# Side-chain changes in a minibinder against a VOC domain-containing protein

The target is a VOC domain-containing protein, possibly a single domain of it. Its binding site spans helices, strands and loops, mixing hydrophobic side chains with polar and charged ones.

Target sequence: MKRMHIHVAVENLGDSIRFYSAMFGNAEPAVLKADYCKWELTDPAVNFAISQRGAKPGVDHVGIQVETDAELAEMNARFAAAQLPVQIQTGTTCCYARSDKAWTIDPQGVAWETFKTLEAAPVYGRSREPSQPHAQSPAACCATGEKLAEESNEQH

The binder has 68 residues and meets this site with two helices.

Starting binder sequence: HLAPGLQRADEDVLAQLKEILDNLRDWRDSNKAAGDEDNAGEIELLDELISWGQAFYDMQAKFYKAWQ

The predicted pose of the binder on its target:
């Protein structure tokens, strides 16, 4: 079953979990971590995630969740038929999950992620955020630039 | 009484979702204007995304009204 994916950066994860849990009729999250929470809704068909990781509050990105290789191939073929660039990434870790994914840019310049989740991951992995110009040493207190595990992957 | 800051942040998300849906509709309409049958697959994909996103938007909008 395909889902529209929506990721929102929030200022307070606990408050947002209470708010969105109430909105979703107290559905249990599919992922619940100290800095991240995700619901996989059936009606509407939405994969809704929130994070508190220092990003600007608001909608961070959107995408399309698929469950099979055939669905991923179909979506990639639809984008390719529209002559949109498709960038493939295999086995990439983000958001406490390892996934196969493809990126495209819609006509308004919005990045869309089509992905099939492969397995849960013990670390957040690579943020979608642009590369940080941060030095190798720790910077400001509580800055995300201090967390090497968060963006320690050298490959994109 | 609910935290006003939380409600404002969620209203901003609702507005952003509406903009995303409007952009999807503009994208679909552009494909329709550019060709007849060559874009049928892209139009179908966009219609599905619009349908799911609109249903989510409607759920949020109804919840915001009840939350007040």
């Amino acid at each position: 079953m395909k889902r529209m994916h929506i990721h929102v950066a929030v200022e307070n994860l606990g408050d947002s979990i209470r708010f969105y849990s109430a909105m979703f009729g107290n559905a249990e999250p599919a992922v619940l971590k100290a800095d991240y929470c995700k619901w996989e809704l059936t009606d509407p068909a939405v994969n809704f995630a929130i994070s508190q990781r220092g990003a600007k509050p608001g909608v961070d990105h959107v995408g399309i969740q698929v469950e099979t290789d055939a669905e991923l191939a179909e979506m990639n073929a639809r984008f390719a038929a529209a002559q949109l660039p498709v960038q493939i990434q295999t086995g990439t870790t983000c958001c406490y999950a390892r996934s196969d994914k493809a990126w495209t840019i819609d006509p308004q310049g919005v990045a869309w992620e089509t992905f099939k989740t492969l397995e849960a991951a013990p670390v957040y992995g690579r943020s979608r955020e642009p590369s940080q110009p941060h030095a190798q040493s720790p910077a400001a207190c509580c800055a995300t630039g201090e967390k090497l595990a968060e963006e320690s992957n050298e490959q994109h | 009484h609910l935290a006003p800051g939380l409600q404002r942040a969620d209203e901003d998300v609702l507005a952003q979702l509406k903009e995303i849906l409007d952009n999807l509709r503009d994208w679909r309409d552009s494909n329709k204007a550019a060709g007849d049958e060559d874009n049928a697959g892209e139009i179908e994909l966009l219609d599905e995304l619009i349908s799911w996103g609109q249903a989510f938007y409607d759920m949020q909008a109804k919840f915001y009204k009840a939350w007040q």

All structures and binding outcomes here come from computation, and none has been measured. Each design changes the best binder so far, called the incumbent, and is compared with it.

## Design 1: Glu42 to Leu

Glu42, in the binder's second helix, rests against target Ala82. True or false: with Leu here, the binder no longer binds as well as the starting design.

Result: False; it is predicted to bind far better, and becomes the incumbent. Leu42 touches both Ala82 and Leu84 of the target, a nonpolar patch that probably suits a hydrocarbon better than a charge. Elsewhere, binder Ile20 meets target Trp112, and binder Glu44 forms a salt bridge with target Arg78.

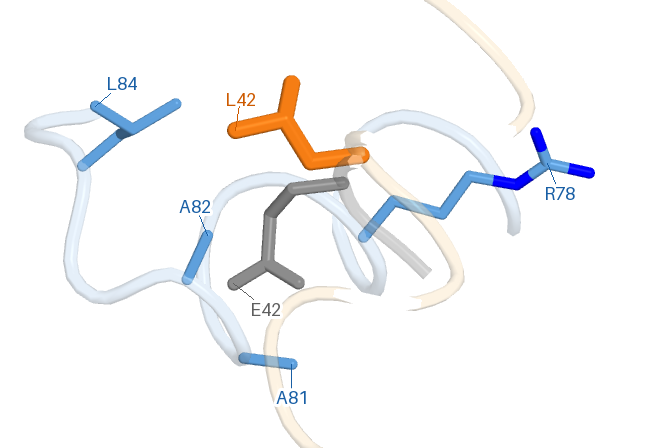
Glu42 to Leu, with the old side chain gray, the new one orange, and target Arg78, Ala81, Ala82 and Leu84 blue. Throughout, dashed lines are the polar contacts of just the one model drawn; the text counts only contacts that most of the models share.

## Design 2: Leu17 to Phe and Leu42 to Arg

Leu17, in the first helix, touches target Ile6, while Leu42 lies against target Ala82 and Leu84. Would a design with Phe17 and Arg42 bind better or worse than the incumbent?

Result: Far worse, by prediction, so both leucines stay. Phe17 adds target Met4. Arg42 hydrogen-bonds to the target backbone at Ala82 and Gln83 but loses Leu84, and binder Gly41 and Glu44 lose their polar links to target Arg78. Putting charge back on the nonpolar patch may be costly, though Phe17 could share the blame.

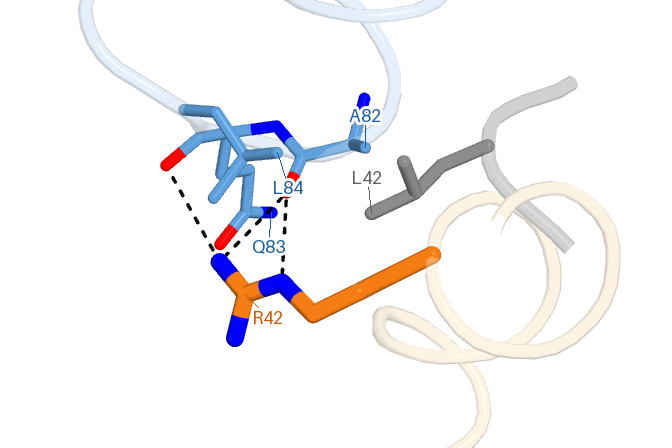
Leu42 to Arg, with target Ala82, Gln83 and Leu84.

## Design 3: Asp38 to Val

Asp38, in the second helix, only grazes target Ala81 and Ala82. Does changing it to Val weaken the interaction?

Result: No, the modelled interaction is essentially unaffected, and the incumbent stands. Val38 is just as peripheral, which may be why removing the charge matters little.

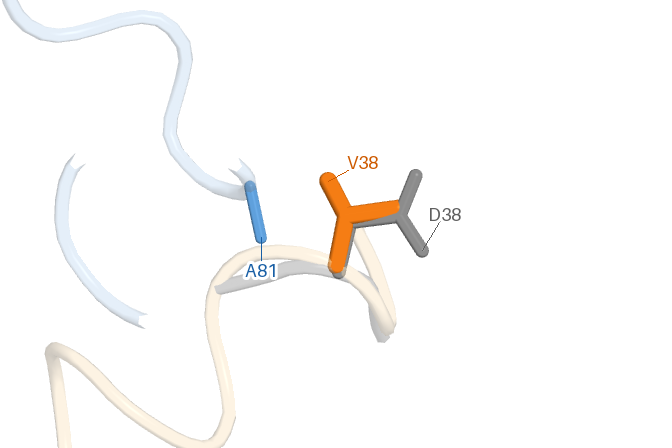
Asp38 to Val, with target Ala81.

## Design 4: Ala3 to Ser

Ala3, in a binder loop, brushes target Asp15. We need a binder at least as good as the incumbent. Does Ser here clear that bar?

Result: Yes, it matches the incumbent in predicted binding, without replacing it. Ser3 makes no lasting target contact, so its hydroxyl apparently adds nothing.

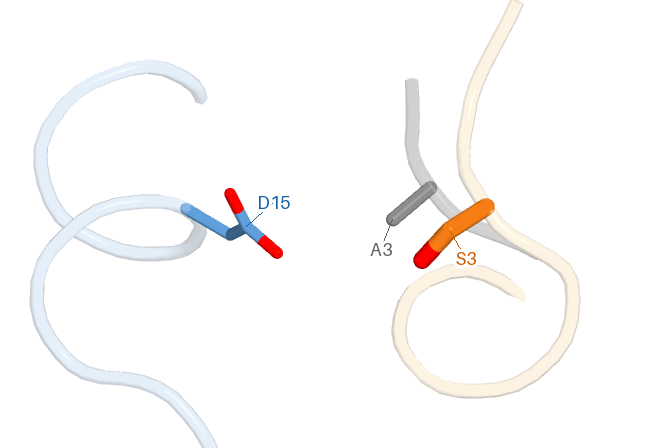
Ala3 to Ser, with target Asp15.

## Design 5: Leu17 to Tyr and Leu45 to Phe

Leu17 contacts target Ile6, and Leu45, in the second helix, sits among target Ile64, Met75 and Phe79. What happens to binding with Tyr17 and Phe45?

Result: It is predicted to drop steeply, and neither change is kept. Tyr17 adds target Met4 and Phe45 keeps the same partners, but binder Gly41, Trp52 and Phe56 lose target Arg78, Arg3 and Leu41, respectively. One or both rings may be too bulky for the helices to settle properly.

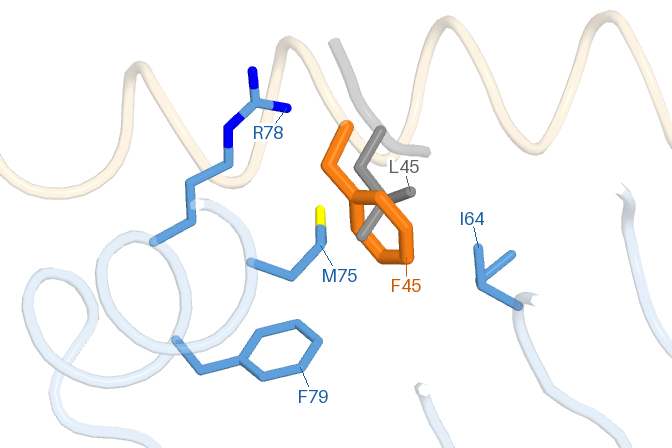
Leu45 to Phe, with target Ile64, Met75, Arg78 and Phe79.

## Design 6: Glu44 to Leu

Glu44, in the second helix, forms the salt bridge with target Arg78. If Leu were adopted here, would it be worth keeping for binding?

Result: Not especially; computed binding hardly moves, and Glu44 stays. Leu44 only skims the arginine. The bridge seems to be worth little, as is common where water competes for the charges.

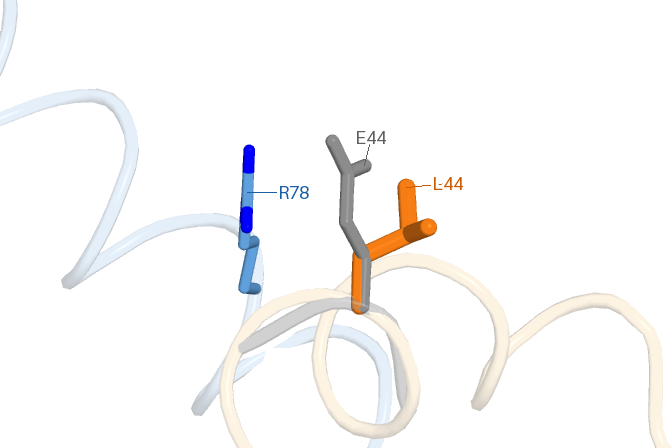
Glu44 to Leu, with target Arg78.

## Design 7: Trp52 to Ser

Trp52, in the second helix, spreads across target Lys2, Arg3, Met4 and Ala45. True or false: with Ser here, the binder no longer binds as well as the incumbent.

Result: False; it is predicted to bind about as well, though the incumbent stays. Ser52 retains only target Ala45. The contacts do not explain why losing so large a ring costs so little.

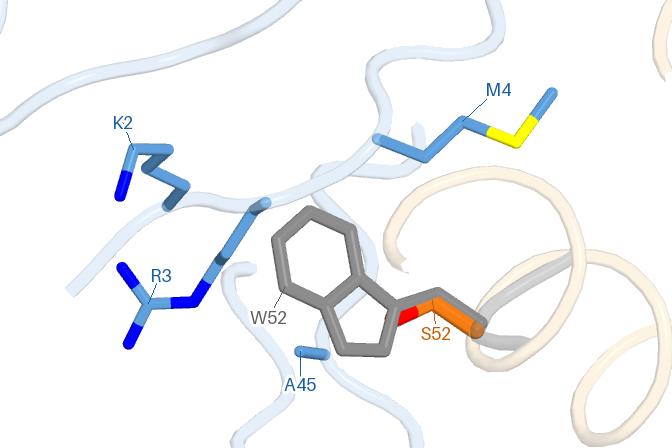
Trp52 to Ser, with target Lys2, Arg3, Met4 and Ala45.

## Design 8: Leu2 to Ile and Asn39 to Asp

Leu2, in a binder loop, touches target Phe19, and Asn39, in the second helix, touches target Ala82. Would a design with Ile2 and Asp39 bind the target more or less tightly than the incumbent?

Result: Neither; predicted binding is about the same, and the incumbent holds. Ile2 has no stable target contact and Asp39 only just reaches the alanine, suggesting that both original contacts are minor.

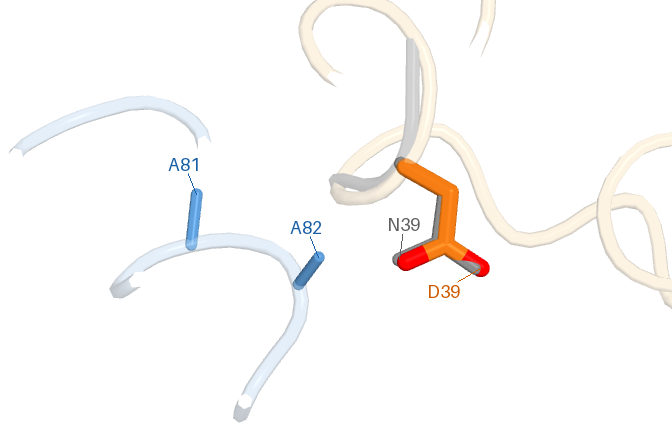
Asn39 to Asp, with target Ala81 and Ala82.

## Design 9: Leu6 to Tyr and Leu24 to Phe

In the first helix, Leu6 leans on target Asp15 and Phe19, and Leu24 on target Trp112. Do Tyr6 and Phe24 together weaken the interaction?

Result: Yes, the predicted interaction weakens greatly, so both are dropped. The rings keep the leucines' partners, but target Trp112 loses binder Ile20 and gains binder Trp27 and Leu46. Extra bulk may disturb the fit there, although either change could be responsible.

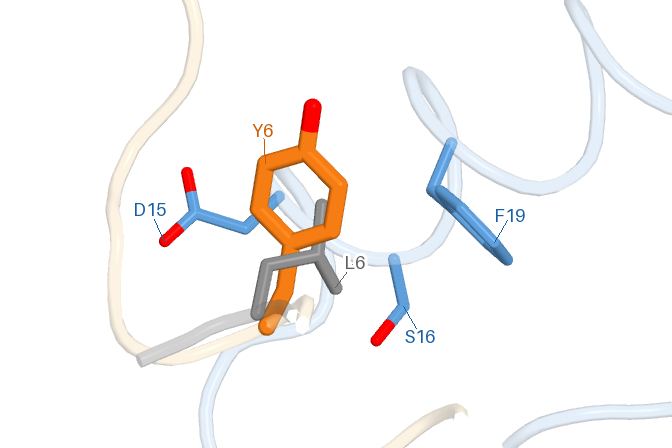
Leu6 to Tyr, with target Asp15, Ser16 and Phe19.

## Design 10: Leu24 to Arg and Trp27 to Tyr

Leu24 touches target Trp112, while Trp27, a helical turn along, covers target Leu84, Asp106 and Pro107. Does a design with Arg24 and Tyr27 at least equal the incumbent?

Result: No, its predicted binding falls short, and it is set aside. Arg24 gains a salt bridge to target Asp106 and a hydrogen bond to target Gln108. Tyr27 trades target Leu84 for Gln108 and Trp112. Binder Leu17 and Ile20 also lose target Ile6 and Trp112, respectively. The new polar bonds may not repay the lost hydrophobic contacts.

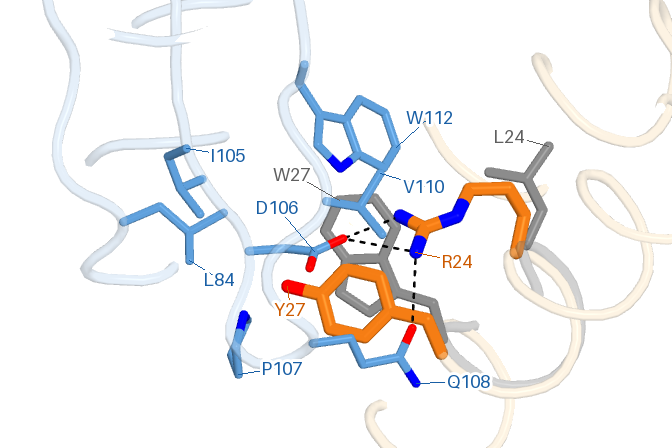
Leu24 to Arg and Trp27 to Tyr, with target Leu84, Asp106, Pro107, Gln108 and Trp112.

## Design 11: Ala55 to Val

Ala55, in the second helix, sits against target Pro44. What happens to binding with Val here?

Result: It is expected to stay put, and Ala55 remains. Val55 touches the same proline, and its extra methyl groups apparently find nothing useful to cover.

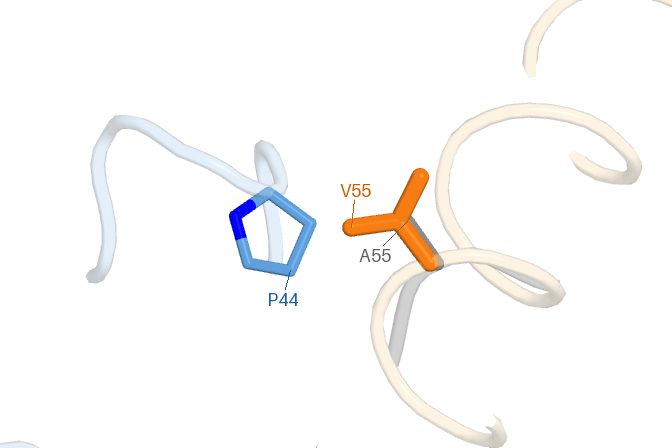
Ala55 to Val, with target Pro44.

## Design 12: Asp12 to Arg and Asp38 to Arg

Asp12, in the first helix, has no consistent target contact, and Asp38 lies at the fringe of target Ala81 and Ala82. If both became Arg, would the pair be worth keeping?

Result: Yes, predicted binding improves, making this the incumbent. Arg12 reaches target Pro57, while Arg38 only brushes target Ala81, Ala82 and Gln83. The longer reach at position 12 may help, as may reducing the binder's negative charge, but neither change is tested alone.

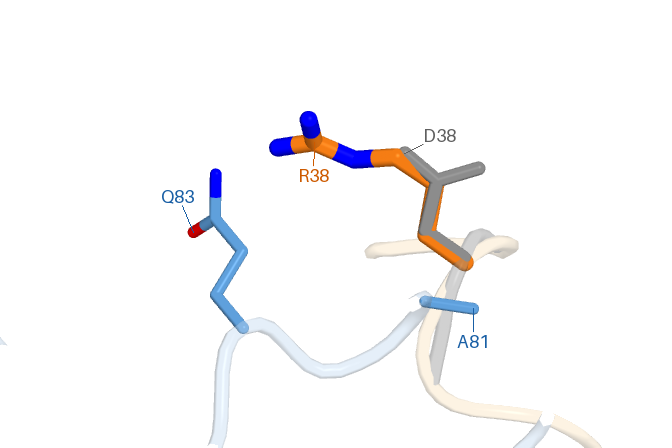
Asp38 to Arg, with target Ala81 and Gln83.

## Design 13: Asp10 to Val and Trp67 to Gln

Asp10, in the first helix, lies against target Phe19, and Trp67, near the binder's end, grazes target Ala22. True or false: with Val10 and Gln67, the binder no longer binds as well as the incumbent.

Result: False; modelled binding is better, and both changes carry forward. Val10 keeps target Phe19, which Gln67 touches lightly, and binder Phe56 and Gln60 gain target Met23 and Tyr20, respectively. Valine plausibly suits an aromatic neighbor better than a carboxylate does, though Gln67 may contribute too.

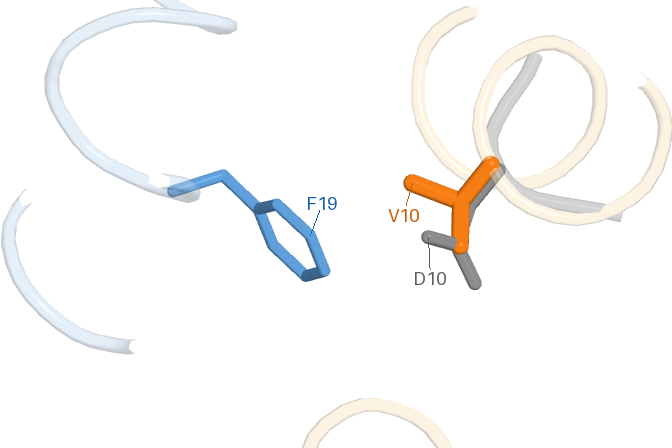
Asp10 to Val, with target Phe19.

## Design 14: Arg38 to Phe

Arg38 makes glancing contact with target Ala81, Ala82 and Gln83. Would a design with Phe here bind better or worse than the incumbent?

Result: Neither; computed binding is about the same, so Arg38 stays. Phe38 merely skims the two alanines. This tolerance hints that Arg12 matters more in the earlier pair.

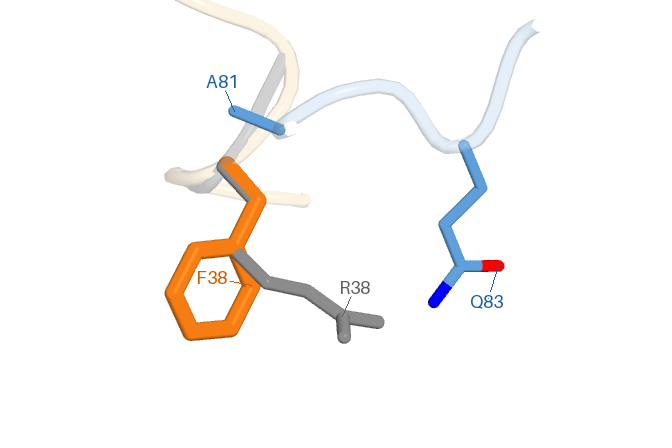
Arg38 to Phe, with target Ala81 and Gln83.

## Design 15: Gln60 to Leu

Gln60, in the second helix, touches target Tyr20 and Met23 and hydrogen-bonds to the tyrosine. Does Leu here weaken the interaction?

Result: No, the predicted interaction is much the same, and the incumbent remains. Leu60 keeps target Met23 and exchanges Tyr20 for Phe19, so nonpolar contact may offset the lost hydrogen bond.

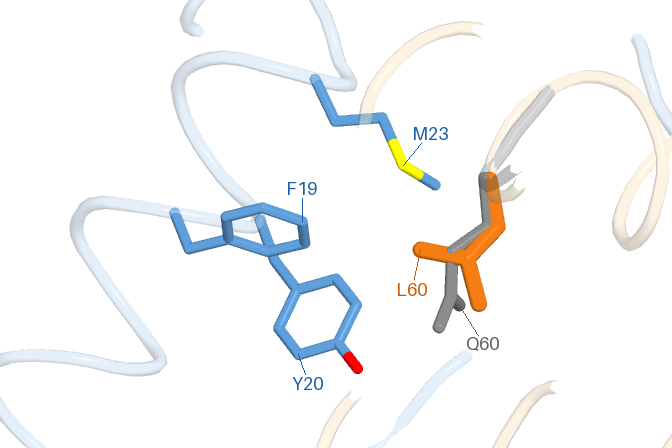
Gln60 to Leu, with target Phe19, Tyr20 and Met23.

## Design 16: Leu6 to Ala

In the incumbent, Leu6 rests on target Phe19. We again need binding at least as good. Does Ala here meet that standard?

Result: No, predicted binding falls short, and Leu6 stays. Ala6 seems too short to hold any target contact, and binder Phe56 and Gln60 lose their packing against target Met23 and Tyr20.

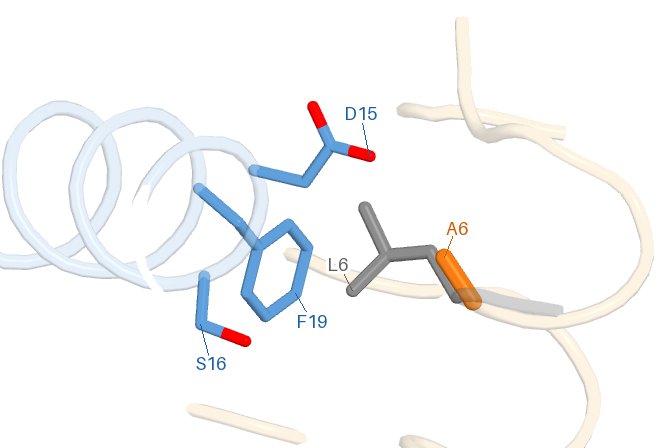
Leu6 to Ala, with target Asp15, Ser16 and Phe19.

## What this target wants from a binder

Design 13 ranks best, with predicted binding far better than the start. It carries Asp10 to Val, Asp12 to Arg, Asp38 to Arg, Glu42 to Leu and Trp67 to Gln.

Final binder sequence: HLAPGLQRAVERVLAQLKEILDNLRDWRDSNKAAGDERNAGLIELLDELISWGQAFYDMQAKFYKAQQ

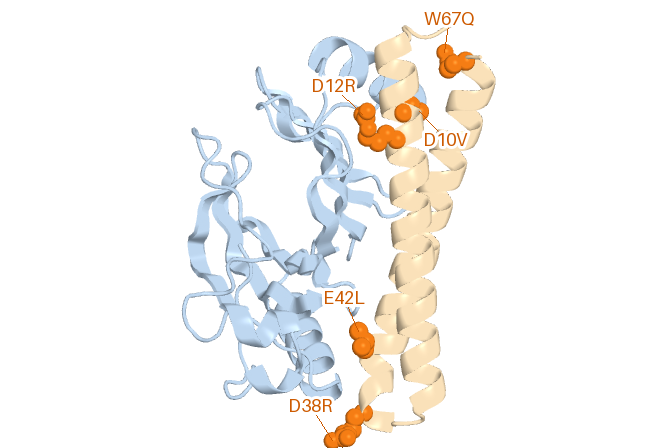
The final complex, with the target pale blue, the binder pale orange and side chains that differ from the start as orange spheres.

The predictions favor medium-sized aliphatic side chains on the target's hydrophobic patches. The clearest cases are binder Leu42 against target Ala82 and Leu84, and binder Leu6 against target Phe19. Paired changes also support Val10 and Arg12, and keeping Leu17, Leu24, Trp27 and Leu45. Binder Leu49, Phe56, Met59 and Phe63 make broad hydrophobic contacts, and Gln16 hydrogen-bonds to the backbone of target Val59, but their importance is untested.

Binder positions 3, 38, 44, 52, 55 and 60 tolerate the changes tried. The predictions argue against charge at 42 and shrinking Leu6 to Ala. Less certainly, because the changes come in pairs, they disfavor Arg24 with Tyr27, and aromatic rings in place of the leucines at 6, 17, 24 and 45.